Q: The target is a DUF6894 family protein from Mesorhizobium.

Target sequence: MAHGTTSSPPNLGLESLTDSRNNMPRYFLDLYNGDGLTVDREGQVFDTRERLRREAIRILPDIVRDEILEGDRTAITVKVRDENGRQVFEASLVVSSGWCD

Starting antibody Fv, numbered sequentially along its heavy (H:) and light (L:) chains: VH: QVQLVQSGGGVVQPRRSLRLSCAASGFLLSLKNMHWVRQAPGKGLEWVAVITKDDGEKYYADSVKGRFTVSRDNSKNTLYLQMNSLRAEDTSVYYCARERRYRLLPDREVYQLNTWGQGTLVTVSS VL: QPVLTQPPSASGSPGQRVTISCSGSSSNIGSFDVNWYQQLPGTAPKLLIYSNSDRRSGVPDRFSGSKSGTSASLAISGLQSEDEAVYYCAAPDESNPSVWVFGGGTKLTVL

A model of the two together, with the target as the first chain:
């Protein structure tokens, strides 16, 4: 039985002192890549902000790697929404190139 | 920007050969799965062949297996379809198409044939 | 003998809503997301919907897609004369995810 007291600071949006897997927040990673908005309808649970940030950023290089030679500029953005539809994080990877003449 | 320009079609007799070309610009062919899809007159789309990115594995529809060969020349950024032992039922408009495929999350993959060539008519008749 | 089954035709009047069904199996639509392609007369197919329900950039929001089990549906609301085209569903297959299967196409007529 939980002893009941939280000792955690008010910024505990992603953690709880009580054991409840139902309190793990679910987040939705939407992708903008030029072809359209790819909506994440299933989402994924994350236990910390750092794991959420790392996962959201990690997918960008893989997508860009296959498309880095598509013209002079490639831009890909991940926008993270919470369960209320509020954007809580954003990351972009942009590759720009040009001849210097 | 991203563009596929096709050539190489025409009228050909049965049991002869023909090579179709699909020149790509705005991207590297070797980084994408590339497909051939055909459409017989008045009929629907039929998938024909794919050459996969990187390692270049090749897969074919049963209707063309053993007769058609998909290939690419990375130095010319051009996709080919070599069609041997042609039959009347091979008469179609042939499209090349670029697949865009990427992974968002461990179990979330996006895939689409997002760019198509203009089509090349092949008529097999005596 | 298309792998995915679509009605051969559909029709509606301007302003109406039309739905086009696509039926497959556990090996294709049951396992993979569905794409929809629009083919206007005399032109190459164009990607309309991917990942079951995501619209390609530039596609109006009156086009919508959905999937349930081994079936998918394309809905067009506020029907317009320029929507007259043939619509194809497509998906990969479990036997080889690099291989695509198509529906037989649905010719949409705007009355």
């Amino acid at each position: 039985m939980a002893h009941g007291t939280t000792s955690s600071p008010p910024n505990l949006g992603l953690e709880s002192l009580t054991d409840s897997r139902n309190n793990m927040p679910r987040y939705f990673l939407d992708l903008y890549n030029g072809d359209g908005l790819t909506v994440d309808r299933e989402g994924q649970v994350f236990d910390t902000r750092e794991r959420l940030r790392r996962e959201a950023i990690r997918i960008l290089p893989d997508i860009v790697r296959d498309e880095i030679l598509e013209g002079d500029r490639t831009a890909i953005t991940v926008k993270v929404r919470d369960e209320n539809g509020r954007q809580v994080f954003e990351a972009s990877l942009v590759v720009s190139s040009g001849w210097c003449d | 920007q991203v563009q596929l320009v096709q050539s190489g079609g025409g009228v050909v007799q049965p049991r002869r050969s023909l090579r179709l070309s699909c020149a790509a610009s705005g991207f590297l062919l070797s980084l994408k799965n590339m497909h051939w899809v055909r459409q017989a007159p008045g009929k629907g789309l039929e998938w024909v062949a794919v050459i996969t990115k990187d390692d270049g594995e090749k897969y074919y529809a049963d209707s063309v297996k053993g007769r058609f060969t998909v290939s690419r020349d990375n130095s010319k950024n051009t996709l080919y379809l070599q069609m041997n032992s042609l039959r009347a039922e091979d008469t179609s408009v042939y499209y090349c198409a670029r697949e865009r495929r990427y992974r968002l999350l461990p179990d979330r993959e996006v895939y689409q044939l997002n760019t198509w060539g203009q089509g090349t008519l092949v008529t097999v008749s005596s | 003998q298309p792998v995915l089954t679509q009605p051969p035709s559909a029709s509606g009047s301007p302003g109406q809503r039309v739905t086009i069904s696509c039926s497959g199996s556990s090996s294709n639509i049951g396992s993979f997301d569905v794409n929809w392609y629009q083919q206007l007369p005399g032109t190459a197919p164009k990607l309309l919907i991917y990942s079951n329900s995501d619209r390609r950039s530039g596609v109006p929001d009156r086009f919508s897609g959905s999937k349930s089990g081994t079936s998918a549906s394309l809905a067009i609301s506020g029907l317009q004369s320029e929507d007259e085209a043939v619509y194809y569903c497509a998906a990969p297959d479990e036997s080889n995810p690099s291989v695509w299967v198509f529906g037989g196409g649905t010719k949409l007529t705007v009355l």

A: All structures and binding outcomes here are computed, not measured.

Q: What do H:p.Arg98Ile and H:p.Tyr102Arg do in CDR-H3?

A: They are predicted to be very harmful, so the start remains the running best. There, H:Arg98 forms a salt bridge with target Glu70, while H:Tyr102 packs against target Leu31 and Ile63 and hydrogen-bonds to Asn33 and Thr38. The mutant has no reliable pose; losing either the charge pair or the ring could explain that.

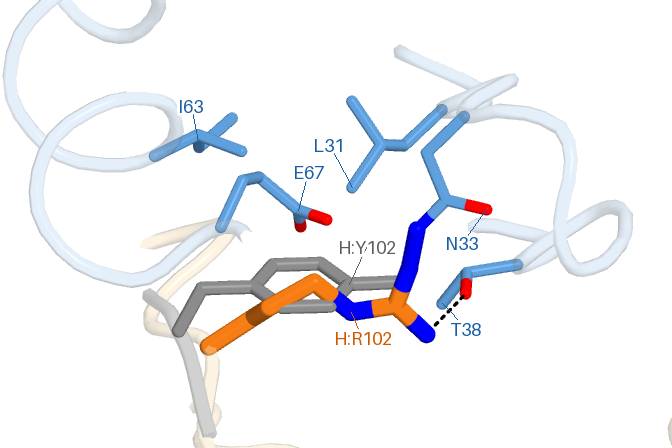
H:p.Tyr102Arg near target Leu31, Asn33 and Ile63, with the old side chain gray, the new one orange and target residues blue. Each close-up shows one of several predicted models, with close polar atoms joined by dashes; the description keeps to bonds found in a majority of the models.

Q: What about H:p.Leu28Gly in CDR-H1 with L:p.Asp54Ser in CDR-L2?

A: This mutant is much less likely to bind, by the model, and has no dependable placement. Glycine removes the side chain resting on target Leu69. Serine lacks the charge of L:Asp54, which pairs with target Arg41 while contacting Thr38 and the Val39 backbone.

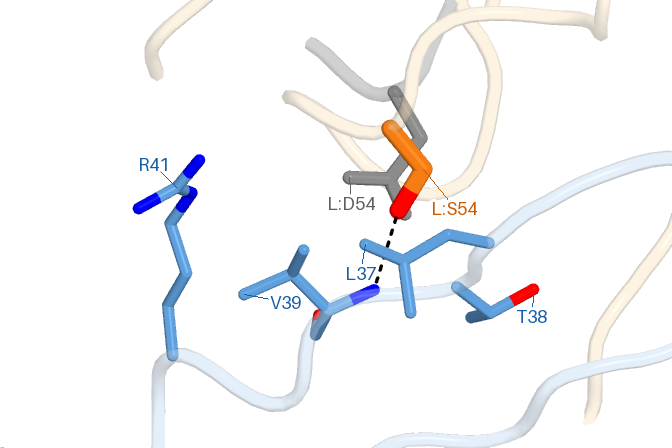
L:p.Asp54Ser beside target Thr38, Val39 and Arg41.

Q: And H:p.Arg100Asn with H:p.Arg108Lys, both in CDR-H3?

A: The pair is computed to be unfavorable. H:Arg100 bridges target Asp35 and Glu67, and H:Arg108 pairs with Asp40. Lysine keeps a positive charge and asparagine does not, which casts suspicion on H:Asn100, but the mutant's pose is too uncertain to tell.

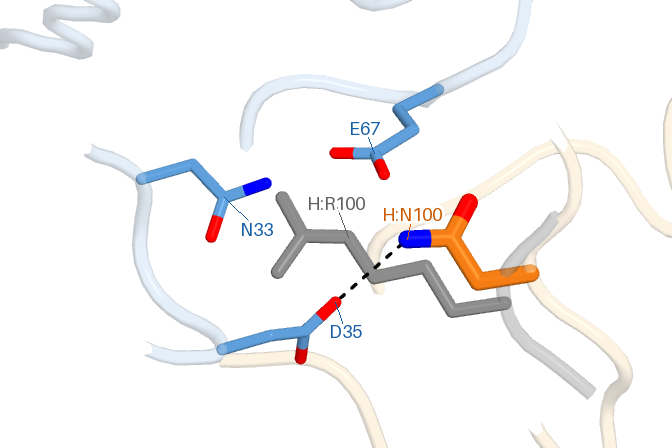
H:p.Arg100Asn near target Asp35 and Glu67.

Q: How do H:p.Leu31Asp in CDR-H1 and H:p.Arg100Glu fare?

A: They are predicted to be severely harmful, leaving no trustworthy pose. H:Leu31 lies against target Asp66, and H:Arg100 between Asp35 and Glu67. Both replacements bring negative charge to acidic neighbors, so repulsion is plausible.

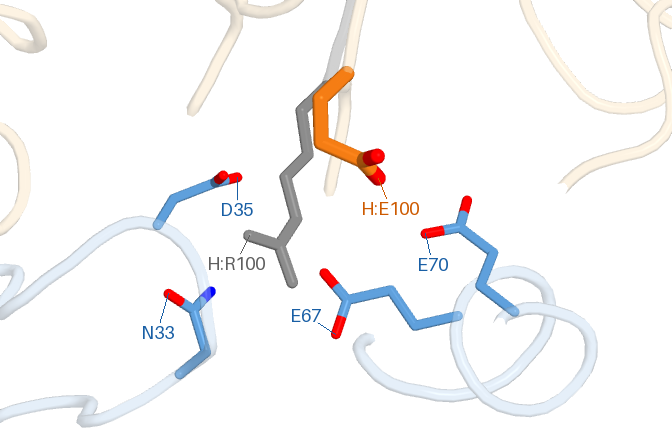
H:p.Arg100Glu near target Asp35, Glu67 and Glu70.

Q: What follows from H:p.Pro106Arg in CDR-H3 with L:p.Asp54Ile?

A: The model makes binding far less likely, and the start stays the running best. H:Pro106 only grazes target Gln44 and Glu55, whereas isoleucine at L:54 can supply neither the salt bridge to target Arg41 nor the hydrogen bond to Val39. No convincing pose emerges.

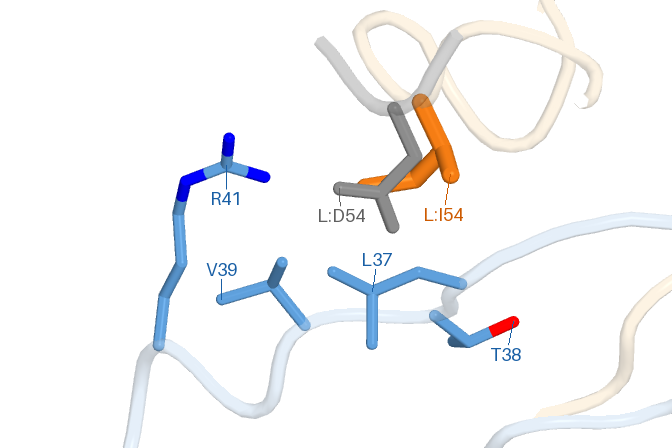
L:p.Asp54Ile beside target Thr38, Val39 and Arg41.

Q: And H:p.Arg100Lys with H:p.Pro106Arg?

A: These are predicted to be helpful, and the mutant becomes the running best. H:Lys100 keeps both salt bridges, to target Asp35 and Glu67. H:Arg106 reaches an acidic target loop, pairing with Asp40 and Glu42, packing against Gly43 and hydrogen-bonding to Gln44. Those contacts may outweigh losses elsewhere, including the H:Lys32 bridge to target Glu67. They also suggest that the previous mutant suffered mainly from losing L:Asp54.

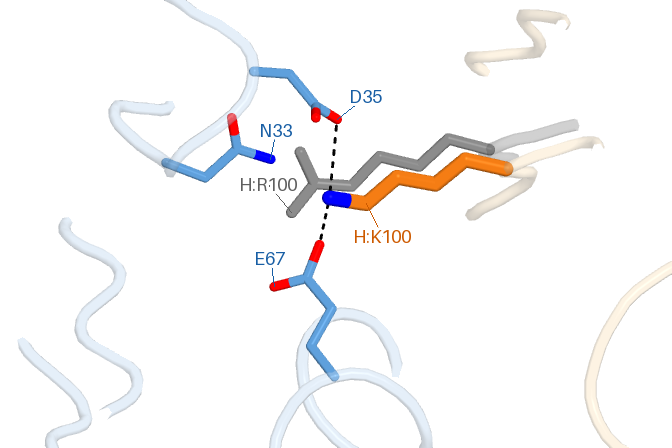
H:p.Arg100Lys near target Asp35 and Glu67.

Q: What happens with H:p.Arg106Pro plus L:p.Ser53Ala in CDR-L2?

A: The combination is computed to be unfavorable and is dropped. Restoring proline gives up the bridges to target Asp40 and Glu42, and alanine lacks the hydroxyl that bonds to target Arg41. Either loss could matter.

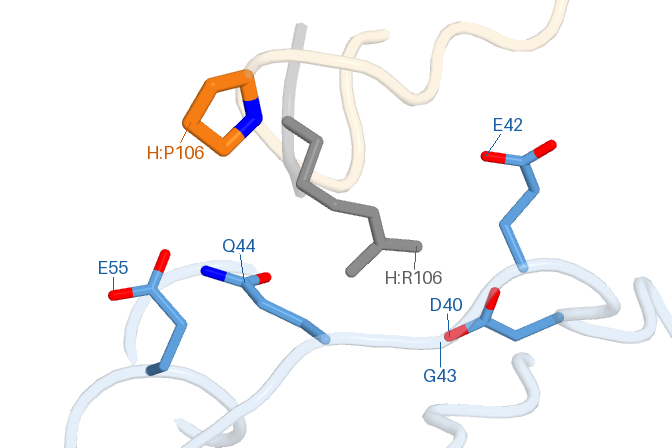
H:p.Arg106Pro near target Asp40, Glu42 and Gln44.

Q: How about H:p.Leu105Asn and H:p.Val110Ser in CDR-H3?

A: Binding is less likely, by the model. H:Leu105 sits against target Leu29, Glu55 and Ile59, where a strand meets a helix. Polar asparagine makes only glancing contacts, and neighboring H:Arg106 loses its salt bridges. H:110 goes from brushing target Thr38 to no steady contact.

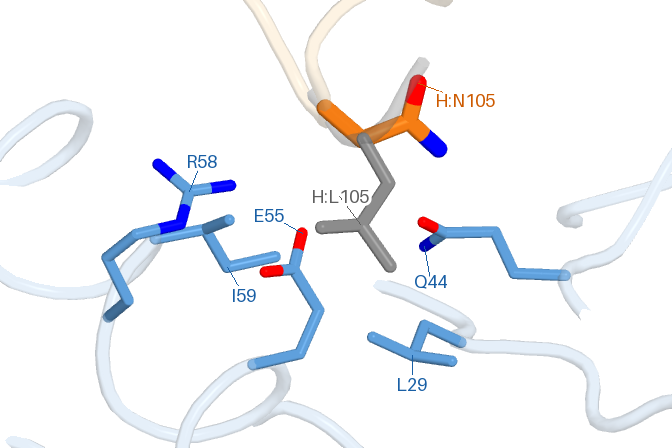
H:p.Leu105Asn near target Leu29, Glu55 and Ile59.

Q: And H:p.Phe27Leu in CDR-H1 with H:p.Leu104Thr in CDR-H3?

A: Together they are predicted to be harmful. Leucine at H:27 retains little of the ring's packing against target Glu70. Threonine at H:104, like the leucine before it, only skims target Leu31, Ile59 and Ile63, but nearby H:Tyr102 loses its packing on target Leu31. The smaller side chains may fit less snugly.

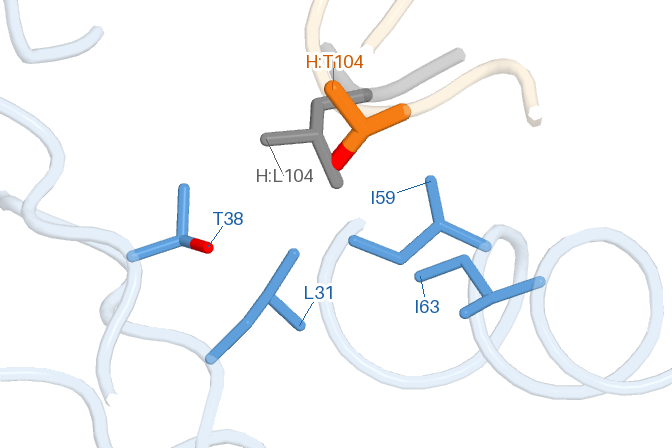
H:p.Leu104Thr near target Leu31, Ile59 and Ile63.

Q: What of H:p.Leu105Phe with L:p.Arg56Tyr in CDR-L2?

A: This pair is computed to be favorable and joins the running best. H:Phe105 keeps leucine's contacts and adds target Ala56 and Val78, apparently filling that largely hydrophobic patch better. L:Tyr56 packs against target Asp35, which arginine hardly reached. Their separate contributions are unknown.

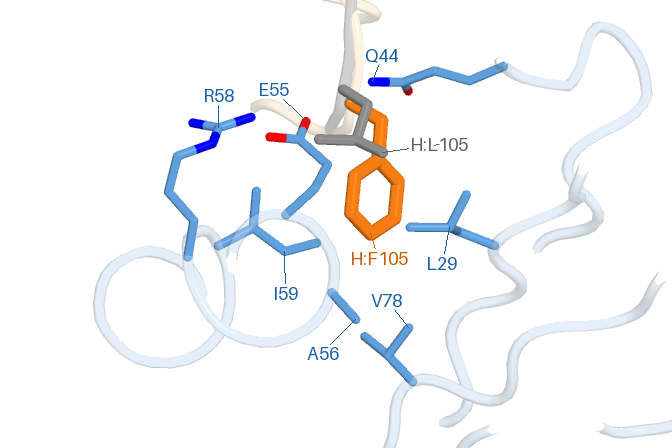
H:p.Leu105Phe among target Leu29, Ala56, Ile59 and Val78.

Q: What do H:p.Leu104Tyr and L:p.Tyr56Arg do?

A: They make the design less likely to bind, by the model. In the running best, H:Leu104 packs against target Leu31 and Ile59; tyrosine lies against Thr38 instead, perhaps too bulky for the original spot. Restoring L:Arg56 also gives up the packing on target Asp35.

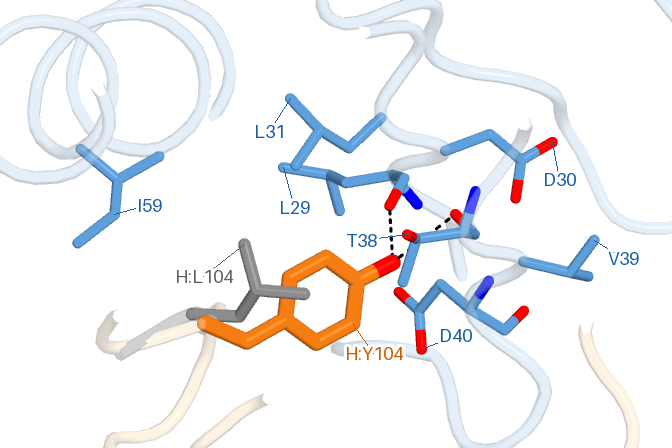
H:p.Leu104Tyr near target Leu31, Thr38 and Ile59.

Q: And H:p.Arg103Lys with H:p.Gln112His, both in CDR-H3?

A: The replacements are predicted to be helpful and carry forward into the running best. H:His112 keeps glutamine's hydrogen bond to target Asp35 and adds ring packing there, while H:Tyr102 gains hydrogen bonds to target Asn33 and Asp35. H:103 is peripheral with either side chain, so its contacts explain little.

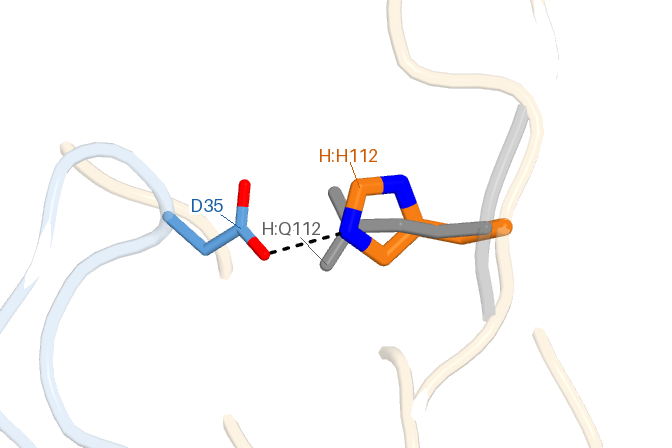
H:p.Gln112His beside target Asp35.

Q: How do H:p.His112Met and L:p.Asp54Asn compare?

A: They are computed to be unfavorable. Methionine still packs against target Asp35 but loses the hydrogen bond. L:Asn54 hydrogen-bonds to target Arg41 and the Val39 backbone, yet forfeits the salt bridge and the Thr38 packing. Similar shape seems insufficient without the original polar chemistry.

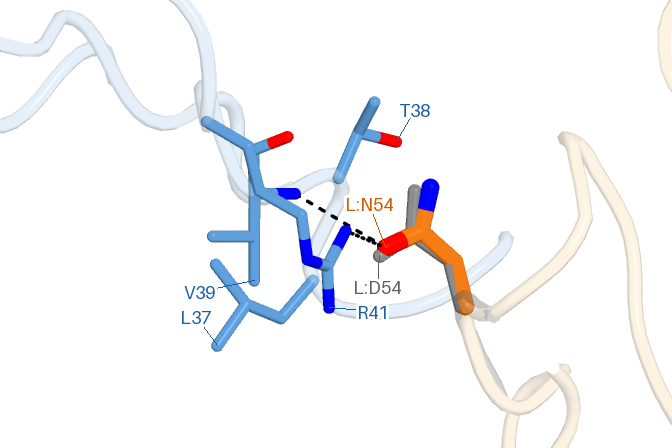
L:p.Asp54Asn beside target Thr38, Val39 and Arg41.

Q: What about H:p.Lys100Tyr with L:p.Tyr56Lys?

A: This mutant is predicted to be harmful to binding. H:Tyr100 packs against target Asp35 and Glu67, but trades two salt bridges for a hydrogen bond to Glu67. L:Lys56 gains a bridge to Asp35, which apparently does not compensate, and H:Tyr102 loses its bond to that same target residue.

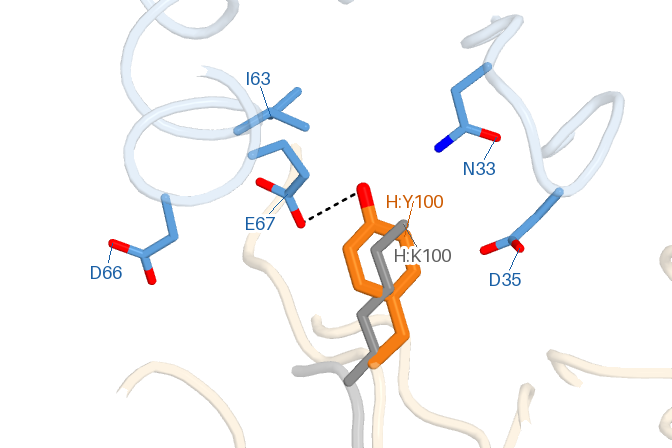
H:p.Lys100Tyr near target Asp35 and Glu67.

Q: And H:p.Leu104Asn with L:p.Tyr56Asn?

A: Binding becomes much less likely, by the model, with no credible pose. H:Leu104 covers target Leu31 and Thr38, and L:Tyr56 lies against target Asp35. Small, polar asparagines probably replace that packing poorly.

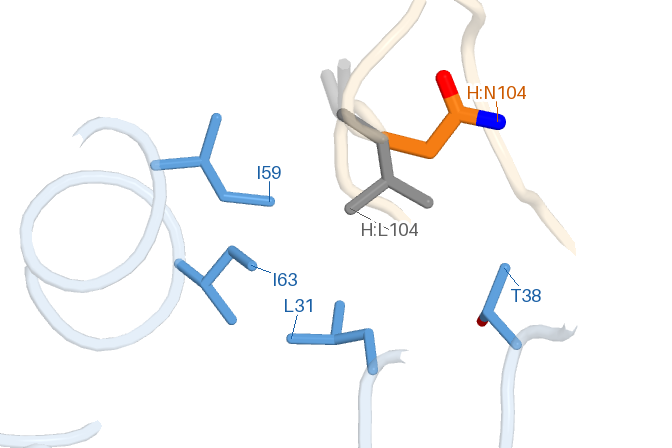
H:p.Leu104Asn near target Leu31 and Thr38.

Q: What comes of H:p.Arg108Met with L:p.Tyr50Gly in the framework?

A: The pair is computed to be strongly unfavorable and is discarded. H:Arg108 hydrogen-bonds to the target's Val39 backbone. L:Tyr50 packs against target Asp35 and Thr38 and hydrogen-bonds to Thr38 and the Leu37 backbone. Neither replacement holds a steady contact, so this target loop loses support from both chains.

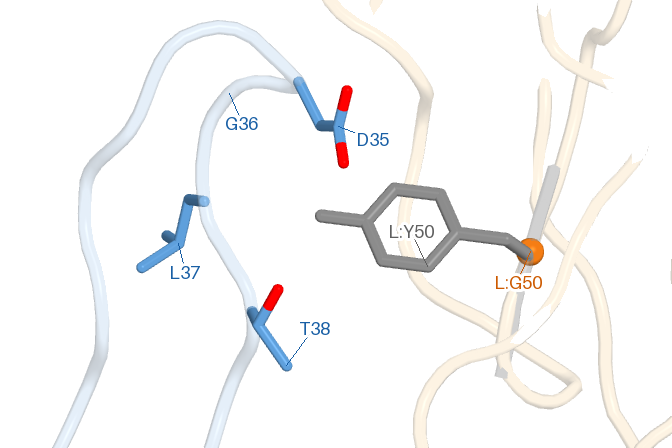
L:p.Tyr50Gly beside target Asp35, Leu37 and Thr38.

Q: Which design is best overall?

A: The one carrying H:p.Arg100Lys, H:p.Arg103Lys, H:p.Leu105Phe, H:p.Pro106Arg, H:p.Gln112His and L:p.Arg56Tyr. It is far more likely to bind than the start, by the model, and its interface is predicted with confidence.

Its sequence: VH: QVQLVQSGGGVVQPRRSLRLSCAASGFLLSLKNMHWVRQAPGKGLEWVAVITKDDGEKYYADSVKGRFTVSRDNSKNTLYLQMNSLRAEDTSVYYCAREKRYKLFRDREVYHLNTWGQGTLVTVSS VL: QPVLTQPPSASGSPGQRVTISCSGSSSNIGSFDVNWYQQLPGTAPKLLIYSNSDRYSGVPDRFSGSKSGTSASLAISGLQSEDEAVYYCAAPDESNPSVWVFGGGTKLTVL

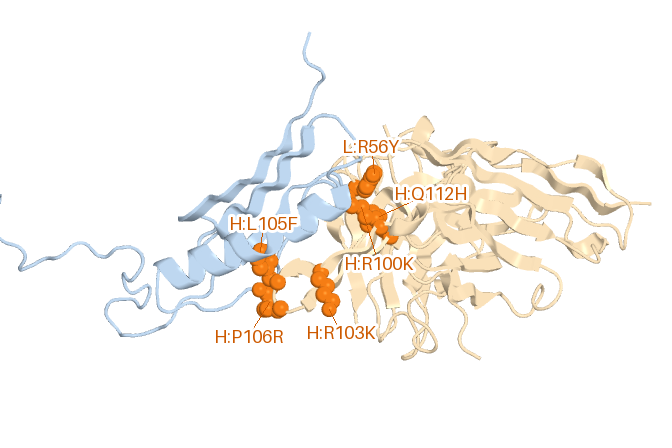
The final complex, with the target pale blue, the binder pale orange and side chains that differ from the start as orange spheres.

Q: What does this target want from a binder?

A: The predictions favor positive side chains facing its acidic residues: H:Arg98 at target Glu70, lysine or arginine at H:100 between Asp35 and Glu67, and H:Arg106 at Asp40 and Glu42. Target Arg41 calls for the opposite charge, from L:Asp54, with a hydroxyl from L:Ser53.

They also favor hydrophobic packing: H:Phe105 against target Leu29, Ala56, Ile59 and Val78, H:Tyr102 and H:Leu104 around target Leu31, and H:Leu28 on target Leu69. Along the target loop from Asp35 to Val39, they favor the rings of L:Tyr50, L:Tyr56 and H:His112, with hydrogen bonds from L:Tyr50, H:His112 and H:Arg108.

Because replacements come in pairs, individual preferences remain inferences. Still, the predictions argue against acids facing the target's acids, neutral residues at H:100 or L:54, small polar residues at H:104 or H:105, tyrosine at H:104, and glycine in place of a packing side chain.